# Tuning an antibody Fv against GK0640

A methionine sat among glutamines on a largely helical face of the target, the UPF0342 protein GK0640 from Geobacillus kaustophilus. All structures here were modeled, so every effect on binding should be read as a prediction, not a measurement.

Target sequence: MSEPLHALAKQLEQAIRASEPFQQLKRAYEDVRRDETAYRMFANVRDIQLQLHEKQMRGAAILPDEIEQAQKAMALAQQNEKLARLMALEQQMSMTIAEVQQIAMKPLEELHRSFMEGR

Starting Fv: VH: QVQLVQSGAEVKKPGASVKVSCKASGYNIATYAMNWMRQAPGQGLEWMGWIFRVVNIIKYADKFQGRVTFTLDTSISTAYMELSRLRSDDTAVYYCARNSLGVPAPAYWGQGTLVTVSS VL: DVVMTQSPLSLPVTLGQPASISCRSSQSLLDSKGNTLLHWYLQKPGQSPQLLIYKVSNRLSGVPDRFSGSGSGTDFTLKISRVEAEDVGVYYCMQNLHVPYTFGQGTKLEIK

Modelled complex:
């Protein structure tokens, strides 16, 4: 990574850490950690995520009943107010990061589009 | 009650892209796998893949790998399927569908979106 | 890809008579947990597909009990004990054990 791009990336990291959405996410994690029921439900969700990601990494098929197990766990987790809030904040942060990635890719996308349309 | 409402019909030229939306109501769109299928006129059904946001996994059928992108915008409860480099044999009705809890198969279907690709 | 072969492709039936649709898969649909991942859909004219039966024999809530499914391994059957006018449409079997998920070519049920 070039030095100017690396410096800008570090500024972005700092801006994310200081942002209100990140601070809300941080507090939501602490709220879950202090609540034994919410923490156990979160741990179960993470275990399922890890199991499915491990299967994906080794190229193994993800079975429909494994999808069903994940769906049941997520539906149950959504009933817990603290965990539902944490999951919503994680999704919002994930969307923000995806938007940043899209912005960074825009010059490359425009170059490709211009090449294709200029013909 | 769970409802999936898709965007309207589209006509595209070969080489273009199309982005079909699927707005969900009655549930949290991130917590269930969303399938995409298509059906060419007078033909059978073809599975394109699924996206499952809370486990952060996307599966594309190999036939569409490299041309299709699934995304979700949880803030407006909407799933998207984008198909690029369209050709005439991509003319089809496109469906979003999700599983029901306890049912390991797509149970709730959108109304379908006709995409016509013609020169 | 797993090929799902339906028979017959066209099924004219008299109202009130039974109907039977066969589906054969090119590979076993039994998973490592003992589930058989074969499902049946009905697509009525002008409508989206609707799930009728999942995992061979389980009727989805709201599906009439005149519909039943059976079979194992690679050979499956959907039966309608007494065909009604509302049963007209194209029936698909579908498997989702093997990626890509695949559908049968469809059986068009019509009233004679």
């Amino acid at each position: 990574m070039s030095e100017p791009l690396h410096a800008l990336a570090k500024q972005l990291e700092q801006a994310i850490r200081a942002s209100e959405p990140f601070q809300q996410l941080k507090r939501a994690y602490e709220d879950v950690r202090r609540d034994e029921t919410a923490y156990r439900m979160f741990a179960n969700v993470r275990d399922i995520q890890l199991q499915l990601h491990e299967k994906q990494m080794r190229g193994a098929a993800i079975l429909p009943d494994e999808i069903e197990q994940a769906q049941k766990a997520m539906a149950l987790a959504q009933q817990n107010e603290k965990l539902a809030r944490l999951m919503a904040l994680e999704q919002q942060m994930s969307m923000t990061i995806a938007e940043v990635q899209q912005i960074a890719m825009k010059p490359l996308e425009e170059l490709h589009r211009s090449f294709m349309e200029g013909r | 009650q769970v409802q999936l409402v898709q965007s309207g019909a589209e006509v595209k030229k070969p080489g273009a892209s199309v982005k079909v939306s699927c707005k969900a109501s009655g549930y949290n769109i991130a917590t269930y796998a969303m399938n995409w299928m298509r059906q060419a006129p007078g033909q059978g059904l073809e599975w394109m893949g699924w996206i499952f946001r809370v486990v952060n996994i996307i599966k594309y059928a190999d036939k569409f790998q490299g041309r299709v992108t699934f995304t979700l915008d949880t803030s407006i409860s909407t799933a998207y399927m984008e198909l690029s480099r369209l050709r005439s044999d991509d003319t089809a009705v496109y469906y979003c569908a999700r599983n029901s809890l306890g049912v390991p198969a797509p149970a709730y279907w959108g109304q379908g979106t006709l995409v016509t690709v013609s020169s | 890809d797993v090929v799902m072969t339906q028979s017959p492709l066209s099924l004219p039936v008299t109202l009130g008579q039974p109907a039977s649709i066969s589906c054969r898969s090119s590979q076993s649909l039994l998973d490592s947990k003992g589930n058989t991942l074969l499902h049946w859909y009905l697509q009525k004219p002008g409508q989206s597909p609707q799930l009728l039966i999942y995992k061979v024999s389980n009727r989805l809530s709201g599906v009439p009990d005149r519909f039943s499914g059976s079979g194992s391994g690679t050979d499956f059957t959907l039966k309608i004990s007494r065909v009604e006018a509302e049963d007209v449409g194209v029936y698909y079997c579908m498997q989702n054990l093997h990626v890509p998920y695949t559908f049968g070519q469809g059986t068009k049920l019509e009233i004679k």

H: and L: mark the binder's heavy and light chains, each numbered sequentially, and target residues carry no prefix. At the start, CDR-H2 lay across L52, I62, I67, A70 and that methionine, M74. CDR-H1 met Q71, M74 and Q78, CDR-H3 reached from P64 to K72, and the light chain leaned on P64. Each trial began from the baseline, the best design so far.

Trial 1. The changes were N to Q at position H:56, I to M at H:57 and Y to F at L:101. The isoleucine had rested against L52, Q56 and I62, while the asparagine grazed H53 and the tyrosine grazed I62 and I67. These changes were expected to lower affinity sharply. No reliable pose emerged to explain why.

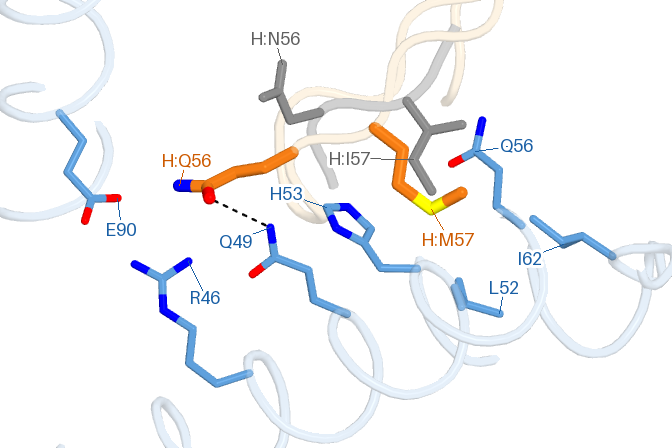
I to M at H:57 and N to Q at H:56 near L52, H53, Q56 and I62, with old side chains gray, new ones orange and target residues blue. Dashes in these pictures mark polar contacts in a single prediction; the text counts only contacts that most of the models share.

Trial 2. F to Q at position H:52 replaced a ring lying on I67, A70 and Q71, and D to F at L:31 replaced an aspartate brushing L63. In silico, affinity fell far below the baseline. The complex could not be modeled confidently, but a polar amide plausibly suited that hydrophobic patch poorly.

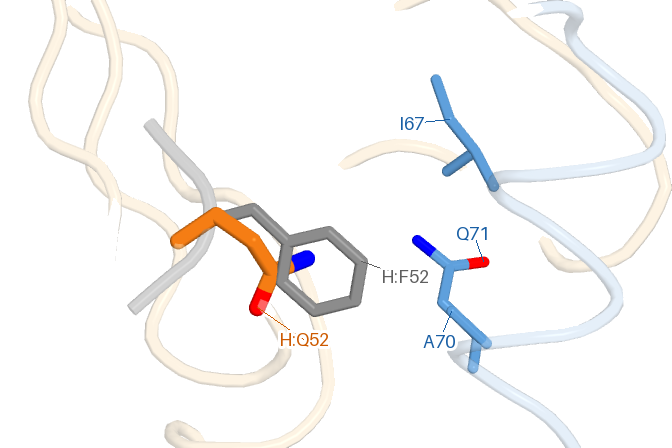
F to Q at H:52, beside I67, A70 and Q71.

Trial 3. N to T at position H:28, at the edge of Q78, accompanied V to M at H:54, which touched M74 and hydrogen-bonded to Q49 through the backbone. Afterward, the binder was predicted to bind tighter and became the baseline. H:M54 kept those contacts and reached Q78 and M87, and H:F52 met M74. The longer, flexible side chain probably covered more nonpolar surface.

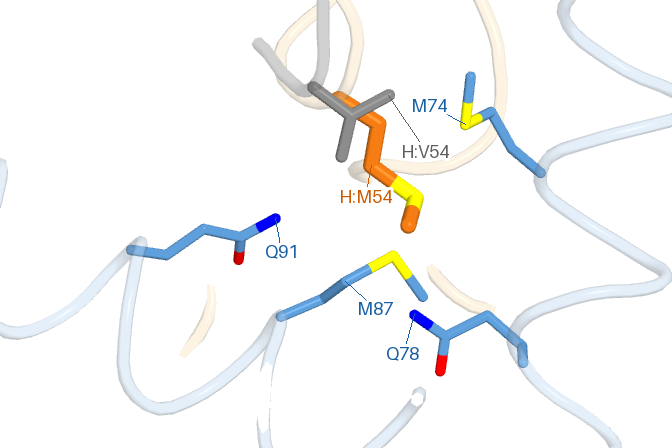
V to M at H:54, with M74, Q78 and M87.

Trial 4. R to K at position H:53 came with I to L at H:57 and L to F at H:101. The arginine had skimmed Q91 and M95, the isoleucine touched L52, H53, Q56 and I62, and the leucine touched Q71 and K72. With these in place, predicted binding fell. H:K53 settled against Q91, but H:L57 lost I62, H:F101 lost Q71, and H:G102 lost its backbone bond to E68. Shape apparently mattered even among hydrophobic residues.

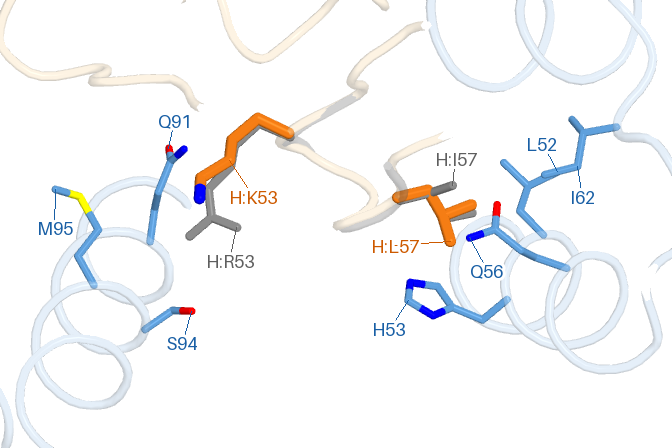
I to L at H:57 and R to K at H:53, with L52, I62 and Q91.

Trial 5. T to N at position H:28 and R to P at H:53 replaced residues in faint contact with Q78 and with Q91 and M95, respectively. The pair was expected to leave affinity intact and was not kept. H:N28 hydrogen-bonded to Q78, the proline made no lasting contact, and H:W50 lost I62. Small gains and losses may have canceled.

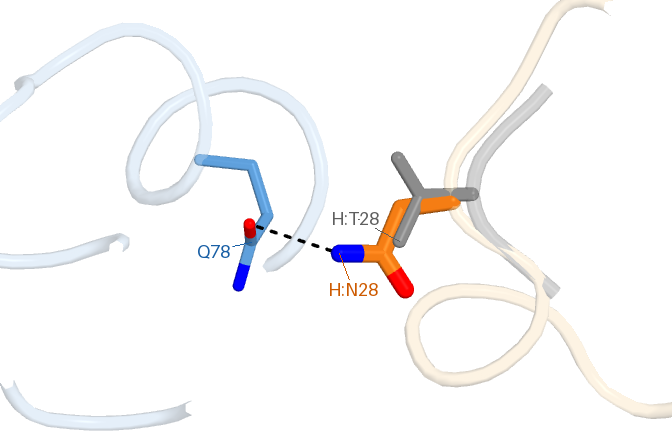
T to N at H:28, beside Q78.

Trial 6. F to W at position H:52 enlarged the ring on I67, A70, Q71 and M74, while N to H at H:56 replaced a residue with a backbone bond to H53. Computed affinity declined relative to the baseline. Tryptophan added L52, but H:W50 and H:I57 both lost I62, and H:H56 only grazed H53. The bulkier ring may have displaced its neighbors.

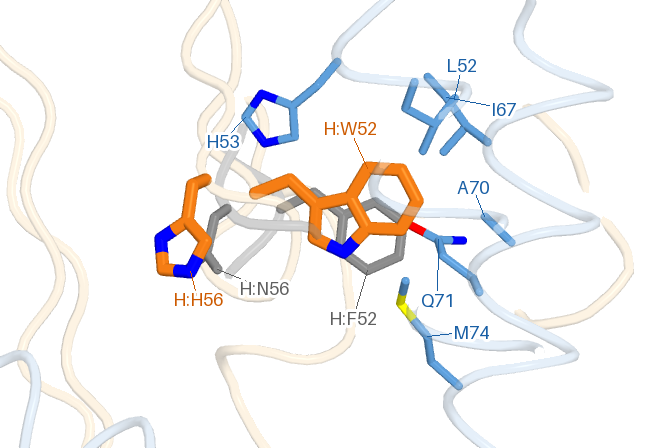
F to W at H:52 and N to H at H:56, with L52, H53, I67 and M74.

Trial 7. The changes were T to N at position H:28, near Q78, F to L at H:52, on I67, A70, Q71 and M74, and M to V at H:54, on M74, Q78 and M87. The binder was then predicted to bind more loosely. H:L52 retained only I67, and H:V54 traded Q78 and M87 for A70. Leucine probably could not cover the helix as the flat ring had.

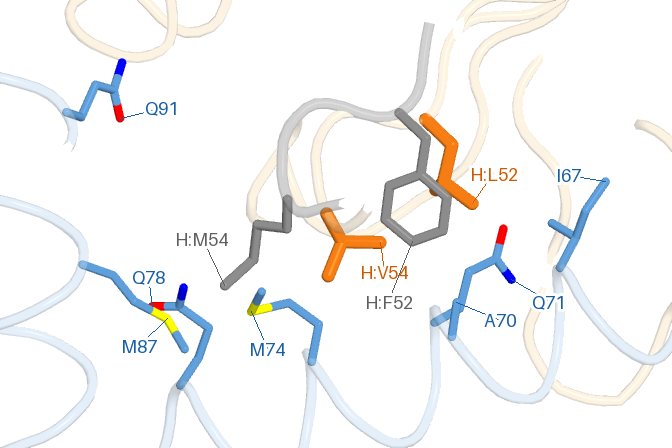
M to V at H:54 and F to L at H:52, with I67, A70, M74 and M87.

Trial 8. R to T at position H:53, near Q91 and M95, joined M to V at H:54, on M74, Q78 and M87, and I to Y at H:58, backbone-bonded to Q56. With these in place, modeled binding stayed level, and the baseline stood. The Q56 bond survived, as backbone bonds often do. Valine gave up Q78 and M87, perhaps offset by H:T28 engaging Q78 and H:A30 meeting Q91.

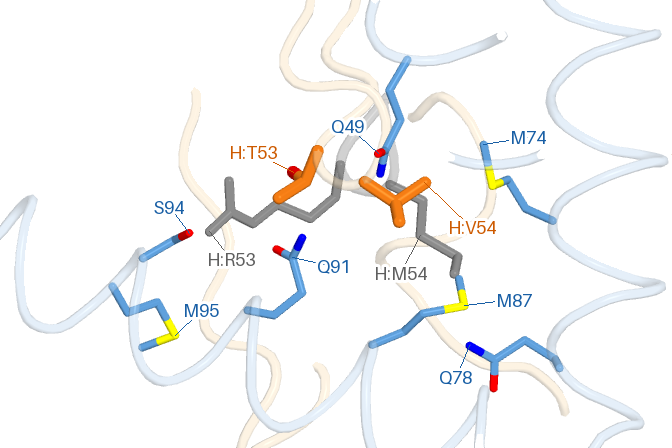
M to V at H:54 and R to T at H:53, with M74, Q78, M87 and Q91.

Trial 9. M to V at position H:54, on M74, Q78 and M87, came with N to D at H:56, backbone-bonded to H53, and P to L at H:104, on P64. Together they were expected to raise affinity slightly, and all were carried forward. Valine again lost reach and H:D56 only brushed H53, but H:L104 spanned P64, D65 and E68. Broader CDR-H3 contact may have outweighed the losses.

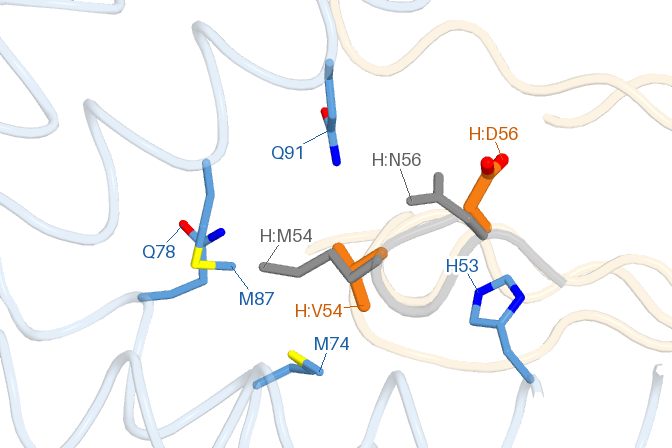
M to V at H:54 and N to D at H:56, with H53, M74 and M87.

Trial 10. V to M at position H:54 lengthened the residue on M74, and L to G at L:37 removed a side chain touching P64. In silico, affinity was on par with the baseline, which was retained. Methionine regained Q78 and M87, while glycine let go of P64, suggesting a trade between the two ends of the site.

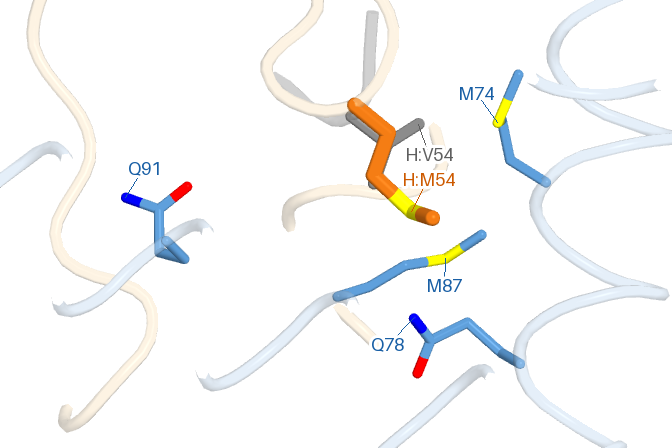
V to M at H:54, near M74, Q78, M87 and Q91.

Trial 11. L to A at position H:104 shortened the residue on P64, D65 and E68, and A to D at H:107 altered one without stable contact. The binder was predicted to bind as before, so neither was kept. H:A104 touched P64, I67 and E68 and formed a backbone bond to E68, while H:D107 stayed clear. A small residue perhaps compensated by sitting closer.

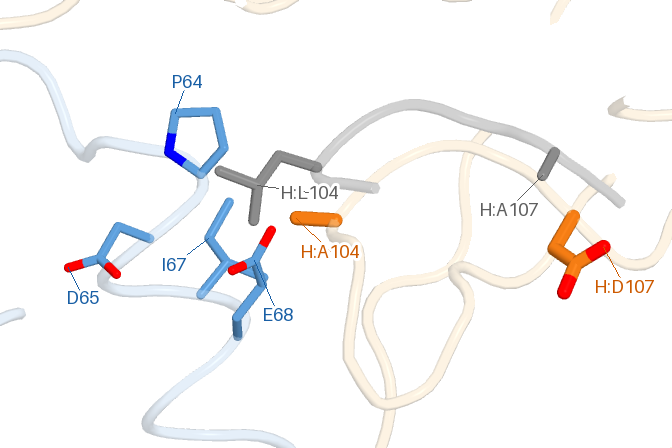
L to A at H:104 and A to D at H:107, with P64, I67 and E68.

Trial 12. V to M at position H:54, on M74, was paired with A to D at H:107, off the interface. With both in place, predicted binding rose slightly, giving a new baseline. H:M54 reached Q78 and M87, while H:T28 gained Q78, H:T31 gained A75 and H:F52 gained M74. Snugger packing was a plausible reason, though the aspartate, still out of contact, could have acted indirectly.

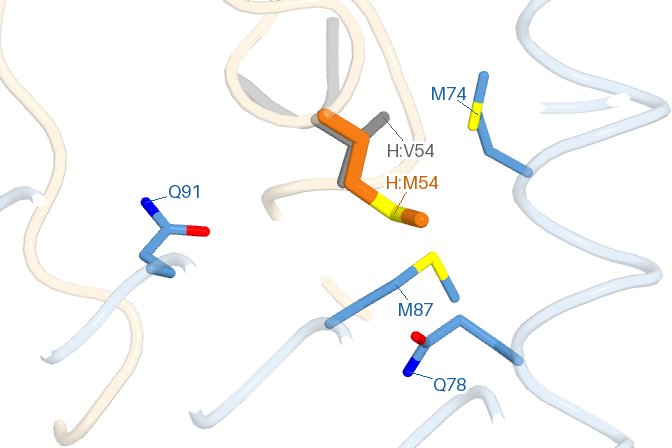
V to M at H:54, alongside M74, Q78 and M87.

Trial 13. M to V at position H:54, on M74, Q78 and M87, accompanied L to H at H:104, on P64 and E68. These changes were expected to lower affinity. Histidine added D65 and a hydrogen bond to E68, but valine lost Q78 and M87, and nearby contacts with M74 and A75 lapsed. The polar gain apparently did not repay the lost packing.

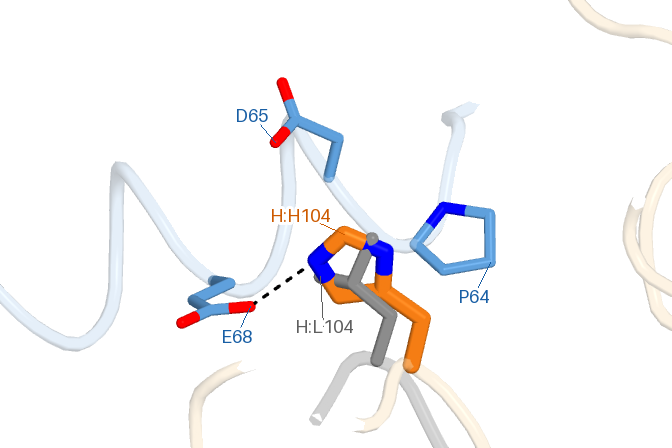
L to H at H:104, with P64, D65 and E68.

Trial 14. R to S at position H:53 and N to L at L:96 replaced residues resting on Q91 and P64, respectively. Modeled affinity dropped below the baseline. Serine lost Q91, leucine scarcely met P64, and new CDR-H3 hydrogen bonds to Q71 appeared. Since H:53 had tolerated proline and threonine, the weaker hold on P64 was the likelier cause.

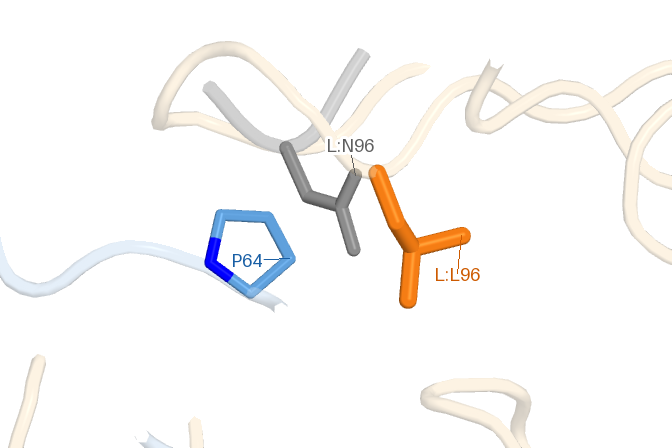
N to L at L:96, beside P64.

Trial 15. M to V at position H:54, on M74, Q78 and M87, came with D to N at H:56, whose backbone bond to H53 had returned in this baseline. Afterward, the binder was predicted to hold more loosely. Valine lost Q78 and M87, and H:N56 merely skimmed H53, Q91 and S94. Either loss could have contributed.

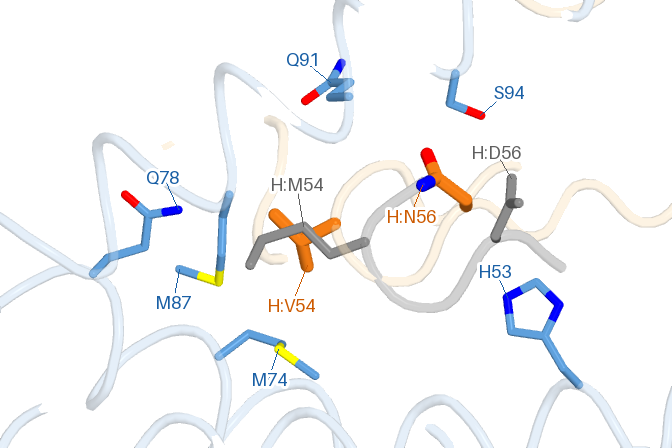
M to V at H:54 and D to N at H:56, with H53, M74, Q78 and M87.

Trial 16. Y to N at position H:32 replaced a ring against Q71, and D to L at L:31 replaced a residue now without lasting contact. With these in place, computed binding fell slightly. H:N32 still touched Q71, and L:L31 gained D65 as L:K33 lost its packing there. Leucine was probably a poorer neighbor for that acid than lysine.

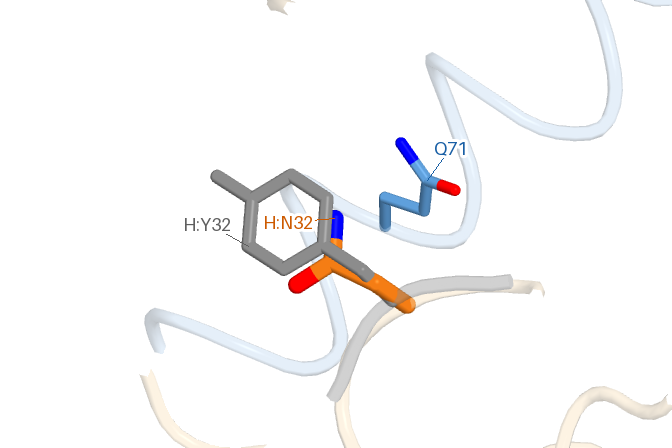
Y to N at H:32, beside Q71.

Trial 17. The changes were T to E at position H:28, on Q78, V to T at H:55, on Q49 and L52, and G to H at H:102. The valine and glycine had made backbone bonds to H53 and E68, respectively. The set was expected to leave affinity unchanged and was not adopted. Both bonds vanished, but H:E28 kept Q78, H:T55 touched L52 and M74, and H:H102 met K72. New CDR-H3 bonds to Q71 may have compensated.

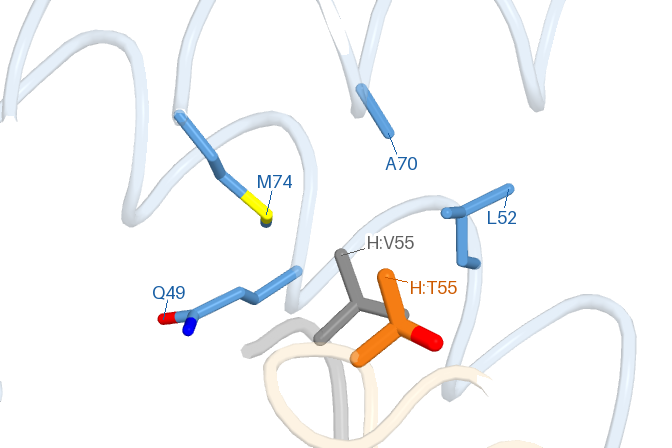
V to T at H:55, with Q49, L52 and M74.

Trial 18. L to V at position H:104, on P64 and E68, joined N to Y at L:96, also on P64. In silico, affinity matched the baseline, which stayed. Both new residues preserved those contacts, suggesting that different side chains could serve while P64 remained covered.

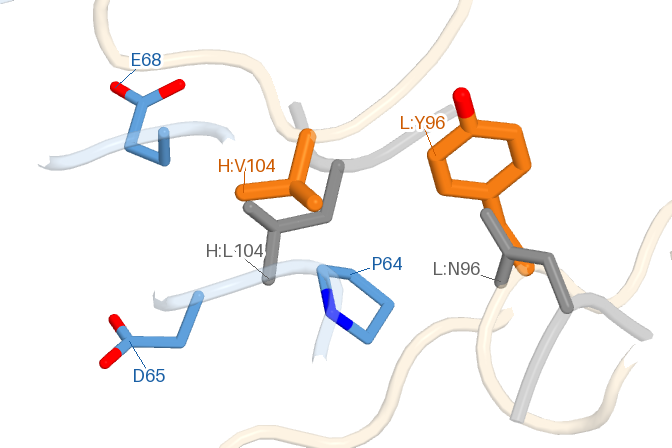
L to V at H:104 and N to Y at L:96, with P64, D65 and E68.

The best design came from trial 12 and carried H:T28, H:M54, H:D56, H:L104 and H:D107. It was predicted to bind far better than the start, with moderate confidence in its modeled interface.

Final Fv: VH: QVQLVQSGAEVKKPGASVKVSCKASGYTIATYAMNWMRQAPGQGLEWMGWIFRMVDIIKYADKFQGRVTFTLDTSISTAYMELSRLRSDDTAVYYCARNSLGVLAPDYWGQGTLVTVSS VL: DVVMTQSPLSLPVTLGQPASISCRSSQSLLDSKGNTLLHWYLQKPGQSPQLLIYKVSNRLSGVPDRFSGSGSGTDFTLKISRVEAEDVGVYYCMQNLHVPYTFGQGTKLEIK

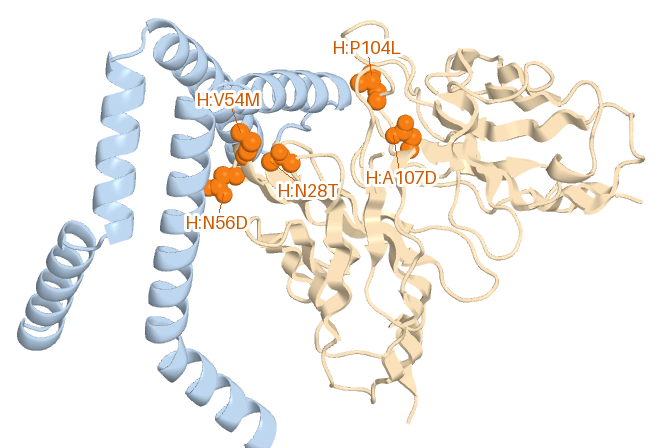
The whole final complex, with the target pale blue, the binder pale orange and side chains that differ from the start as orange spheres.

Against this target, the predictions favored a closely fitted hydrophobic CDR-H2: phenylalanine at H:52 over I67, A70, Q71 and M74, and tryptophan at H:50 with isoleucine at H:57 on I62. They leaned toward methionine at H:54, reaching Q78 and M87, although valine sufficed in some combinations. Backbone hydrogen bonds to Q49, H53, Q56, E68 and Q71 surrounded this core.

At the other end, they favored keeping P64 covered by an aliphatic residue at H:104, leucine at L:37 and asparagine or tyrosine at L:96. H:28 accepted varied polar side chains. Designs fared worse when they replaced H:F52 or H:I57, even conservatively, or put leucine at L:96, so those were the changes to avoid. Because no trial made just one change, each preference remained an inference.